# Shaping a minibinder interface on purine nucleoside phosphorylase

The starting design is an 85-residue minibinder that rests a helix and a strand against purine nucleoside phosphorylase from Bacillota. All structures and binding effects here are computed; none is measured in a laboratory.

Target sequence: MILVSACLFGVNCRYDGKNSLSEQLREFLKNHDFVLACPEELGGKPTPREPNEIINGTGKDVLEGKARIKSKKGEDSTEEFLKGAYKALEIAKENKCEFAILKSKSPSCGYGRIYNGEFNGDKIRGNGVTAELLSQNGIKVFTEENLEEFFKEYEMHKS

Starting binder: DEFERKEMLNFLIEALERYGKYFYVFKFNKNEPPAVTFMSPSVTITVTPKGEFIVKFYEYLEEDVEIVEKLKKLFLEVLEKVKSQ

The predicted pose of the binder on its target:
């Protein structure tokens, strides 16, 4: 089973009310079982909503209580992001998801690279809070930016 | 078969476009023929390829009843398009 960020399938759940549809991923999913979820909406964030970044840290730091998630205007959304991350993990476990394909760079779903908390487009190494939590629980995380690696890993797992 | 899977997927895509904000989880099962599940905090709705709606209310909300009826109408719309081909 594959957990997929809903916006990558074409759901209008991005902060700006748009989607990040990946045609390649949606075509692949036509022949596979999947679960769509938006961790930010699972945590109670509306759509549309203010964009958020992790302040002075990564998703690991947020899980450890060492960092916060805030909008550019300073509104704190840390509790909502944590709630959404744990709900996404629950969904992944209930459906026996071995893979997750998450939206790149986001404070929730980013994997490997996330925005640095300065709202300036710069990035740091690290994971969003949901991506980190799923990874810590043995789920293999990919983004729309490395689908070729996902396809190879999935085919090896299938055989 | 591929036709039943394609129509169920088309139903899911249409439902996401119209009512995606109402739900937080969507499931598409490999079962043949496949089923589609929509979940919110107050309701779970599973739609089978035969058009059976399995609904579990966790709270009684009038808007949940309305959404079930809207999804039933959408399912019929998708089926009518298939039959008119």
């Amino acid at each position: 089973m594959i957990l997929v960020s809903a916006c990558l399938f074409g759901v209008n759940c991005r902060y700006d009310g748009k989607n990040s549809l990946s045609e390649q991923l949606r075509e692949f999913l036509k022949n596979h079982d999947f679960v769509l979820a938006c961790p930010e909406e699972l945590g109670g964030k509306p759509t549309p909503r203010e964009p958020n970044e992790i302040i002075n840290g990564t998703g690991k730091d947020v899980l450890e209580g060492k960092a916060r998630i805030k909008s550019k205007k300073g509104e704190d959304s840390t509790e909502e992001f944590l709630k959404g991350a744990y709900k996404a993990l629950e969904i992944a476990k209930e459906n026996k998801c071995e893979f997750a394909i998450l939206k790149s760079k986001s404070p929730s779903c980013g994997y490997g690279r996330i925005y640095n908390g300065e709202f300036n487009g710069d990035k740091i190494r690290g994971n969003g809070v949901t991506a980190e939590l799923l990874s810590q629980n043995g789920i293999k995380v990919f983004t729309e930016e490395n689908l070729e690696e996902f396809f190879k890993e999935y085919e090896m797992h299938k055989s | 078969d591929e036709f039943e899977r394609k129509e169920m997927l088309n139903f899911l895509i249409e439902a996401l476009e119209r009512y995606g904000k109402y739900f937080y989880v969507f499931k598409f099962n490999k079962n043949e023929p496949p089923a589609v599940t929509f979940m919110s905090p107050s309701v779970t709705i599973t739609v089978t390829p035969k058009g059976e709606f399995i609904v579990k209310f966790y709270e009684y909300l009038e808007e949940d009843v309305e959404i079930v009826e809207k999804l039933k109408k959408l399912f019929l719309e998708v089926l009518e398009k298939v039959k008119s081909q």

The binder's first strand pairs with a target strand, with backbone hydrogen bonds running from Phe26 to target Leu36 and from Phe28 to target Phe34. Alongside it, the binder's first helix lays Leu9, Leu12, Ile13 and Leu16 across target Phe9, Val11, Arg26, Lys30 and Phe34. Each trial mutates the template, the best design so far, and is judged against it.

## 1. K27L+F28L

Binder Lys27 touches target Val35 and hydrogen-bonds to target Asn95, while binder Phe28 lies against target Phe34. The predicted result for K27L+F28L is a setback.

The variant cannot be placed reliably on the target, so its contacts offer no explanation, and either mutation could be responsible. The starting design remains the template.

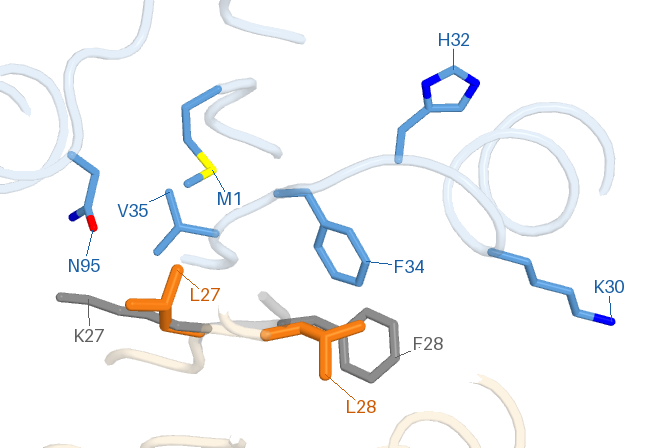
K27L+F28L near target Phe34, Val35 and Asn95, with old side chains gray, new ones orange and target residues blue. These views use one predicted model apiece and draw its polar contacts as dashes; the description keeps to bonds found in a majority of the models.

## 2. L9F

Binder Leu9, in the first helix, touches target Lys30. If the binder undergoes L9F, its complex with the target is predicted to form far more readily.

The new ring reaches target Phe9, Arg26, Leu29 and Phe34 as well as Lys30, and binder Arg5 gains a hydrogen bond to target Asn31. The larger side chain probably fills a hollow lined by hydrophobic residues and the nonpolar stems of arginine and lysine. This variant becomes the template.

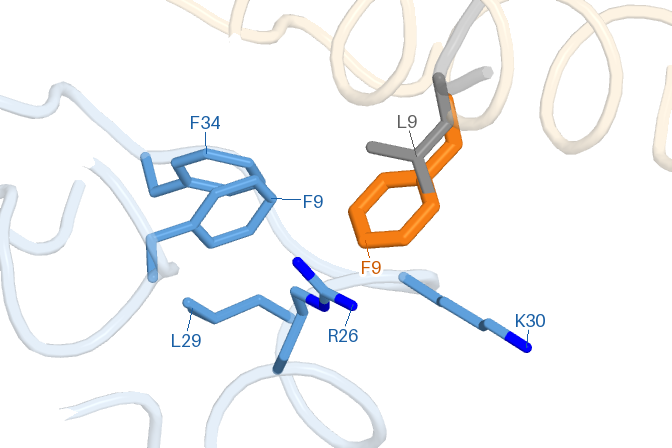
L9F among target Phe9, Arg26, Leu29, Lys30 and Phe34.

## 3. F26Y+K30D

Binder Phe26 rests on target Leu36. Binder Lys30, in a loop, touches target Asn31 and His32 and makes a backbone hydrogen bond to target Asp33. If you make F26Y+K30D, predicted binding goes down sharply.

Both positions keep their backbone bonds, but the new aspartate lies close to target Asp33, and binder Arg5 switches from target Asn31 to the His32 backbone. Repulsion between the carboxylates is a plausible cause, though the tyrosine hydroxyl may also carry a cost. Neither mutation is kept.

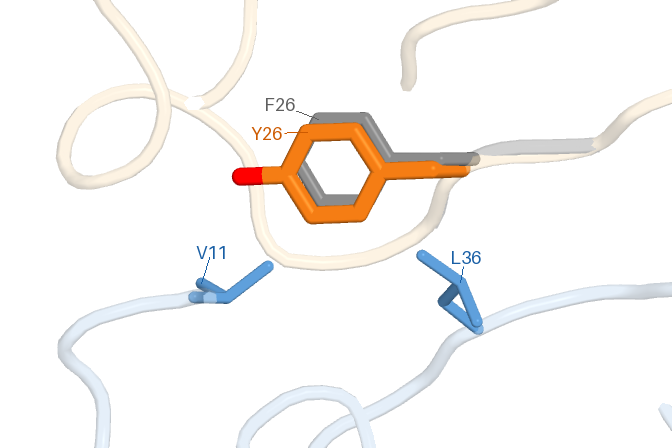
F26Y beside target Val11 and Leu36.

## 4. F9Y+I13E

Binder Phe9 occupies the hollow, and binder Ile13 touches target Phe9 and Arg26. In summary, F9Y+I13E is a large predicted setback.

The tyrosine hydrogen-bonds to the backbone of target Arg26 but loses target Leu29. The glutamate forms a salt bridge with the same arginine but loses target Phe9. These polar bonds probably fail to repay the lost packing and the cost of shedding water. The template stands.

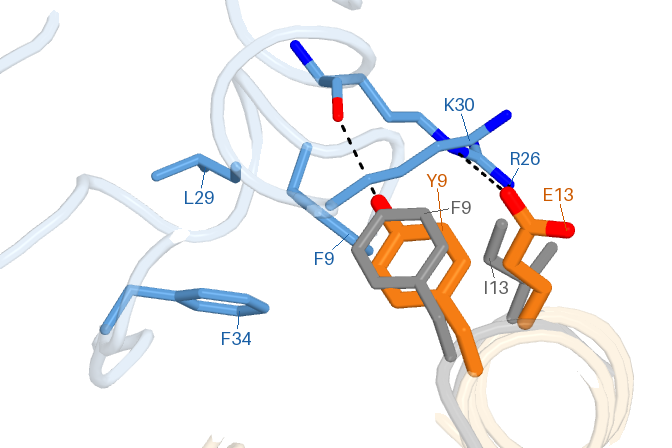
F9Y+I13E with target Phe9, Arg26 and Leu29.

## 5. F28V+K30N

Binder Phe28 contacts target Phe34, and binder Lys30 meets target Asn31, His32 and Asp33. With F28V+K30N, the complex is expected to form far less readily.

The backbone bonds survive, with valine touching target Phe34 and asparagine touching target Asp33. Binder Lys27 gains contact with target Val35, while binder Arg5 again trades target Asn31 for the His32 backbone. Losing the aromatic ring may matter, but this pair alone cannot show that. Both mutations are dropped.

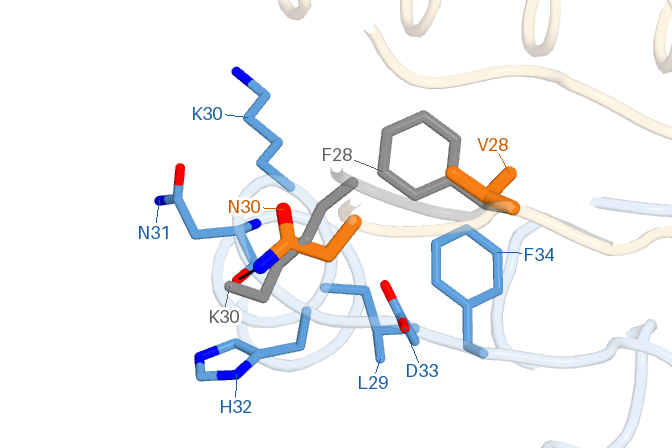
F28V+K30N along the target stretch from Leu29 to Phe34.

## 6. L16V+K30A

Binder Leu16 reaches from the helix to target Phe9 and Val11, while binder Lys30 sits by target Asn31, His32 and Asp33. If you make L16V+K30A, computed binding goes up.

Both smaller residues keep their partners, and binder Phe26 now also touches target Val11. Valine may leave that ring room to settle, and the loop's backbone bond needs no long side chain. The gain belongs to the pair, and both mutations enter the template.

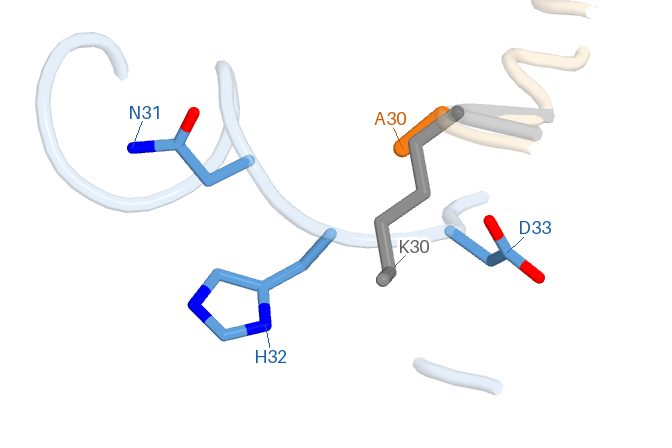
K30A next to target Asn31, His32 and Asp33.

## 7. F28V

Binder Phe28, the strand partner of target Phe34, now changes alone. The prediction for F28V is a large setback.

Valine keeps the backbone bond and still touches target Phe34, but binder Arg5 loses its bond to target Asn31. Strand pairing is apparently not enough: the broad ring probably adds packing and steadies neighboring contacts. This mutation could also account for much of trial 5. The template keeps Phe28.

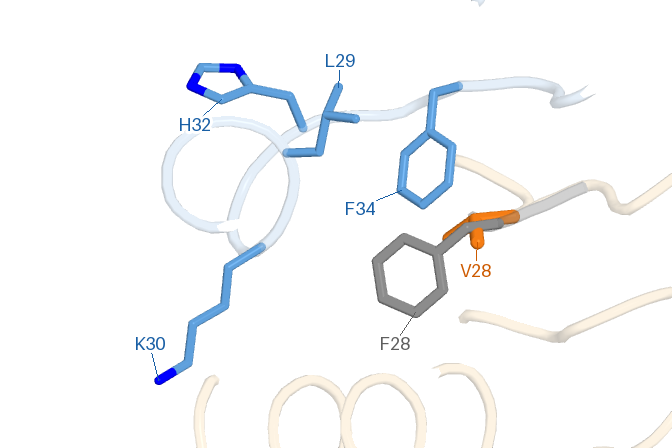
F28V facing target Leu29, Lys30, His32 and Phe34.

## 8. I13M

Binder Ile13 lies against target Phe9 and Arg26. If the binder undergoes I13M, the complex is predicted to form about as readily as before.

Methionine touches the same residues, suggesting that a flexible nonpolar chain serves here as well as a branched one. The template is unchanged.

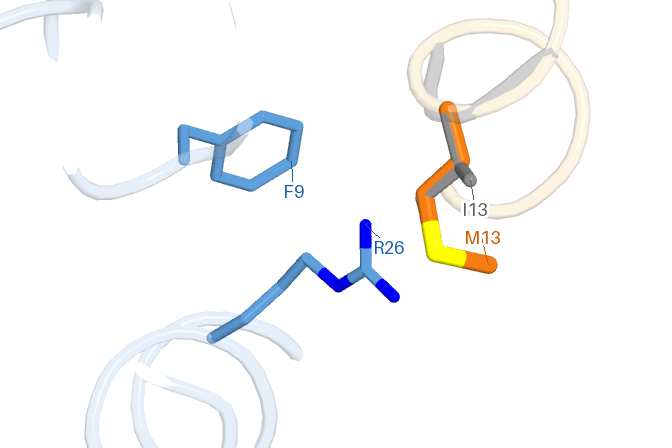
I13M beside target Phe9 and Arg26.

## 9. L12A

In the template, binder Leu12 nestles against target Phe9 and Phe34. If you make L12A, modelled binding falls steeply.

Alanine makes no lasting contact with the target, and binder Phe26 loses target Val11. Binder Glu17 gains a salt bridge to target Arg26 and binder Val25 settles on target Ile91, yet these do not compensate. The short side chain likely leaves a gap beside the aromatic rings. Leucine stays.

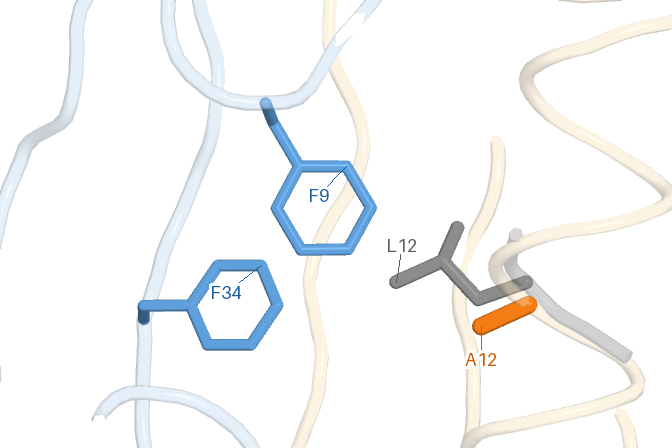
L12A opposite target Phe9 and Phe34.

## 10. I13V

This mutation trims a carbon from binder Ile13, the neighbor of target Phe9 and Arg26. The computed result for I13V is a neutral change.

Valine keeps both contacts. Taken with methionine, it suggests that this position tolerates nonpolar side chains of varied size. The template retains isoleucine.

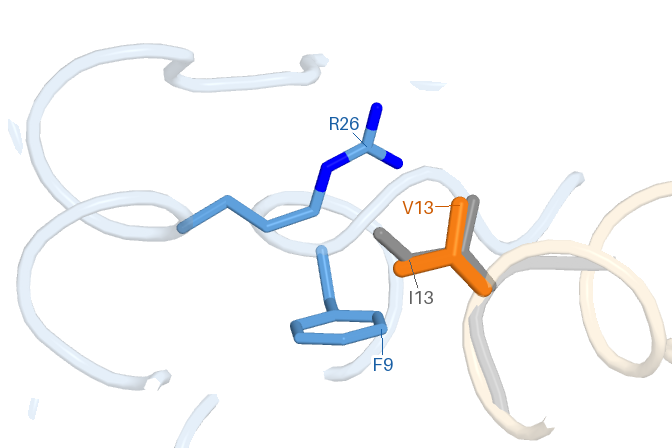
I13V near target Phe9 and Arg26.

## 11. I13V+V25I

Binder Ile13 contacts target Phe9 and Arg26, whereas binder Val25, on the strand, only grazes target Val35, Leu36, Leu42 and Ile91. After I13V+V25I, the complex is expected to form about as readily as the template's.

Position 13 keeps its partners, and the new isoleucine sits more firmly on target Leu42 and Ile91. That extra contact seems to contribute little, and neither mutation is carried forward.

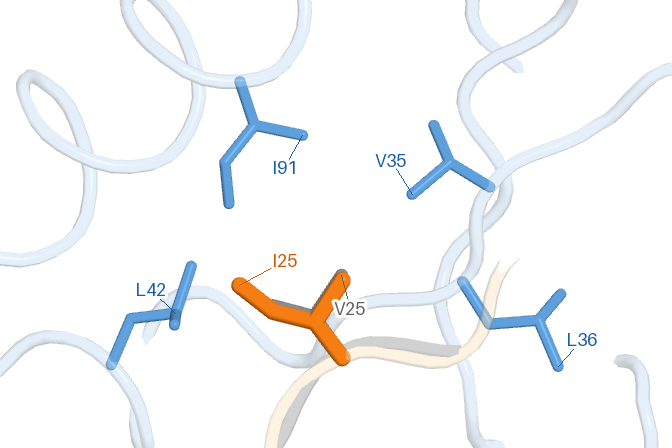
V25I with target Val35, Leu36, Leu42 and Ile91.

## 12. V16F+N29E

Binder Val16 touches target Phe9 and Val11, and binder Asn29 brushes target Met1 and Asp33. If you make V16F+N29E, predicted binding drops sharply.

The new ring touches target Val11 but not target Phe9, and binder Phe26 loses its own contact with that valine. The glutamate only skims target Asp33. Crowding at position 16 is a reasonable inference, although the added negative charge may contribute. The template stays as it is.

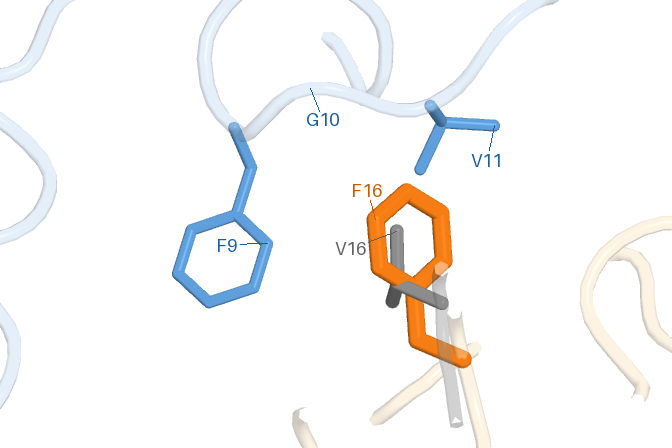
V16F by target Phe9, Gly10 and Val11.

## 13. F28M+N29Y

Binder Phe28 leans on target Phe34, while the adjacent Asn29 has only faint contact with target Met1 and Asp33. In summary, F28M+N29Y is a large computed setback.

Methionine preserves the backbone bond and contact with target Phe34, and tyrosine reaches target Met1, but binder Arg5 loses its bond to target Asn31. The result fits a preference for phenylalanine at position 28, without ruling out a cost from tyrosine. Neither mutation is adopted.

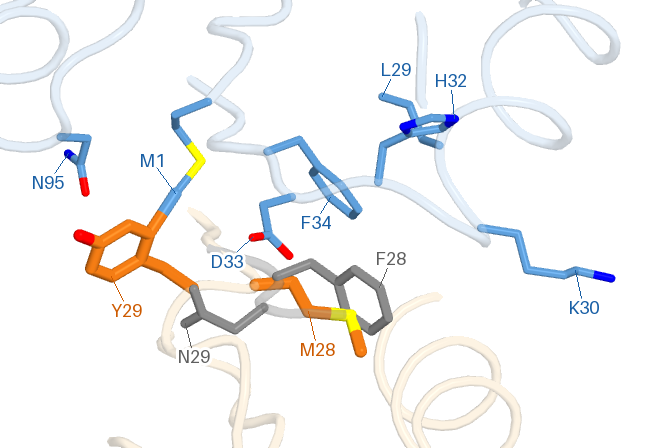
F28M+N29Y near target Met1, Asp33 and Phe34.

## 14. L12R

Binder Leu12 extends from the helix to the rings of target Phe9 and Phe34. If the binder undergoes L12R, the complex is predicted to form far less readily.

No dependable arrangement of the complex emerges, so the new contacts are unknown. A long, charged side chain probably suits this hydrophobic spot poorly. The template keeps leucine.

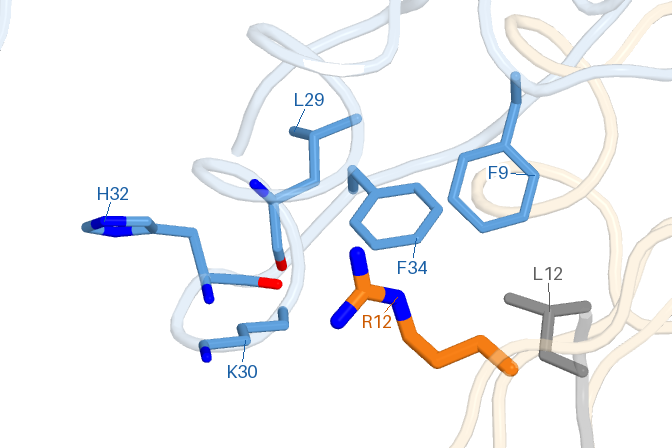
L12R laid onto the template's pose, near target Phe9, Leu29 and Phe34.

## 15. V16I+Y24L

Binder Val16 meets target Phe9 and Val11, and binder Tyr24, on the strand, rests against target Leu42. If you make V16I+Y24L, predicted binding goes up.

Isoleucine keeps valine's partners, while the leucine contacts target Glu41 instead of Leu42. An extra carbon at position 16 may improve the fit without the bulk of a ring, but its effect cannot be separated from that of Y24L. Both mutations are kept.

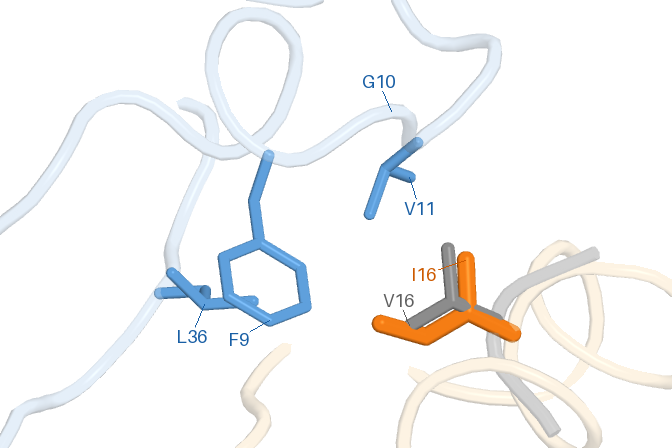
V16I beside target Phe9, Gly10, Val11 and Leu36.

## The final design and what the target favors

The best design overall comes from trial 15. It carries L9F+L16I+Y24L+K30A relative to the start, ranks far above it in predicted binding, and has a confidently modelled interface.

Final binder: DEFERKEMFNFLIEAIERYGKYFLVFKFNANEPPAVTFMSPSVTITVTPKGEFIVKFYEYLEEDVEIVEKLKKLFLEVLEKVKSQ

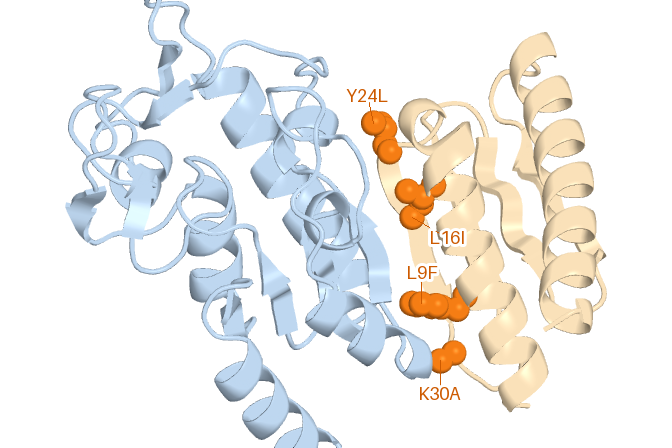
The whole final complex, with the target pale blue, the binder pale orange and side chains that differ from the start as orange spheres.

The predictions favor a nonpolar helix face against the target patch around Phe9 and Phe34. On the binder, that means phenylalanine at position 9 and leucine at 12. Position 13 accepts isoleucine, valine or methionine. Position 16 appears to suit a branched aliphatic residue, though it changes only in paired mutations.

They also favor a binder strand whose Phe26 and Phe28 pair with target Leu36 and Phe34, combining backbone hydrogen bonds with aromatic packing. Around this core, binder Arg5 and Lys27 hydrogen-bond to target Asn31 and Asn95, respectively. Binder Leu24 and Ala30 each belong to a favorable pair of mutations.

The clearest changes to avoid are alanine or arginine at binder position 12 and valine at 28. Paired mutations also argue, less firmly, against polar groups at 9 and 13, a bulky ring at 16, and negative charge near target Asp33. In these models, a new salt bridge does not make up for lost hydrophobic packing.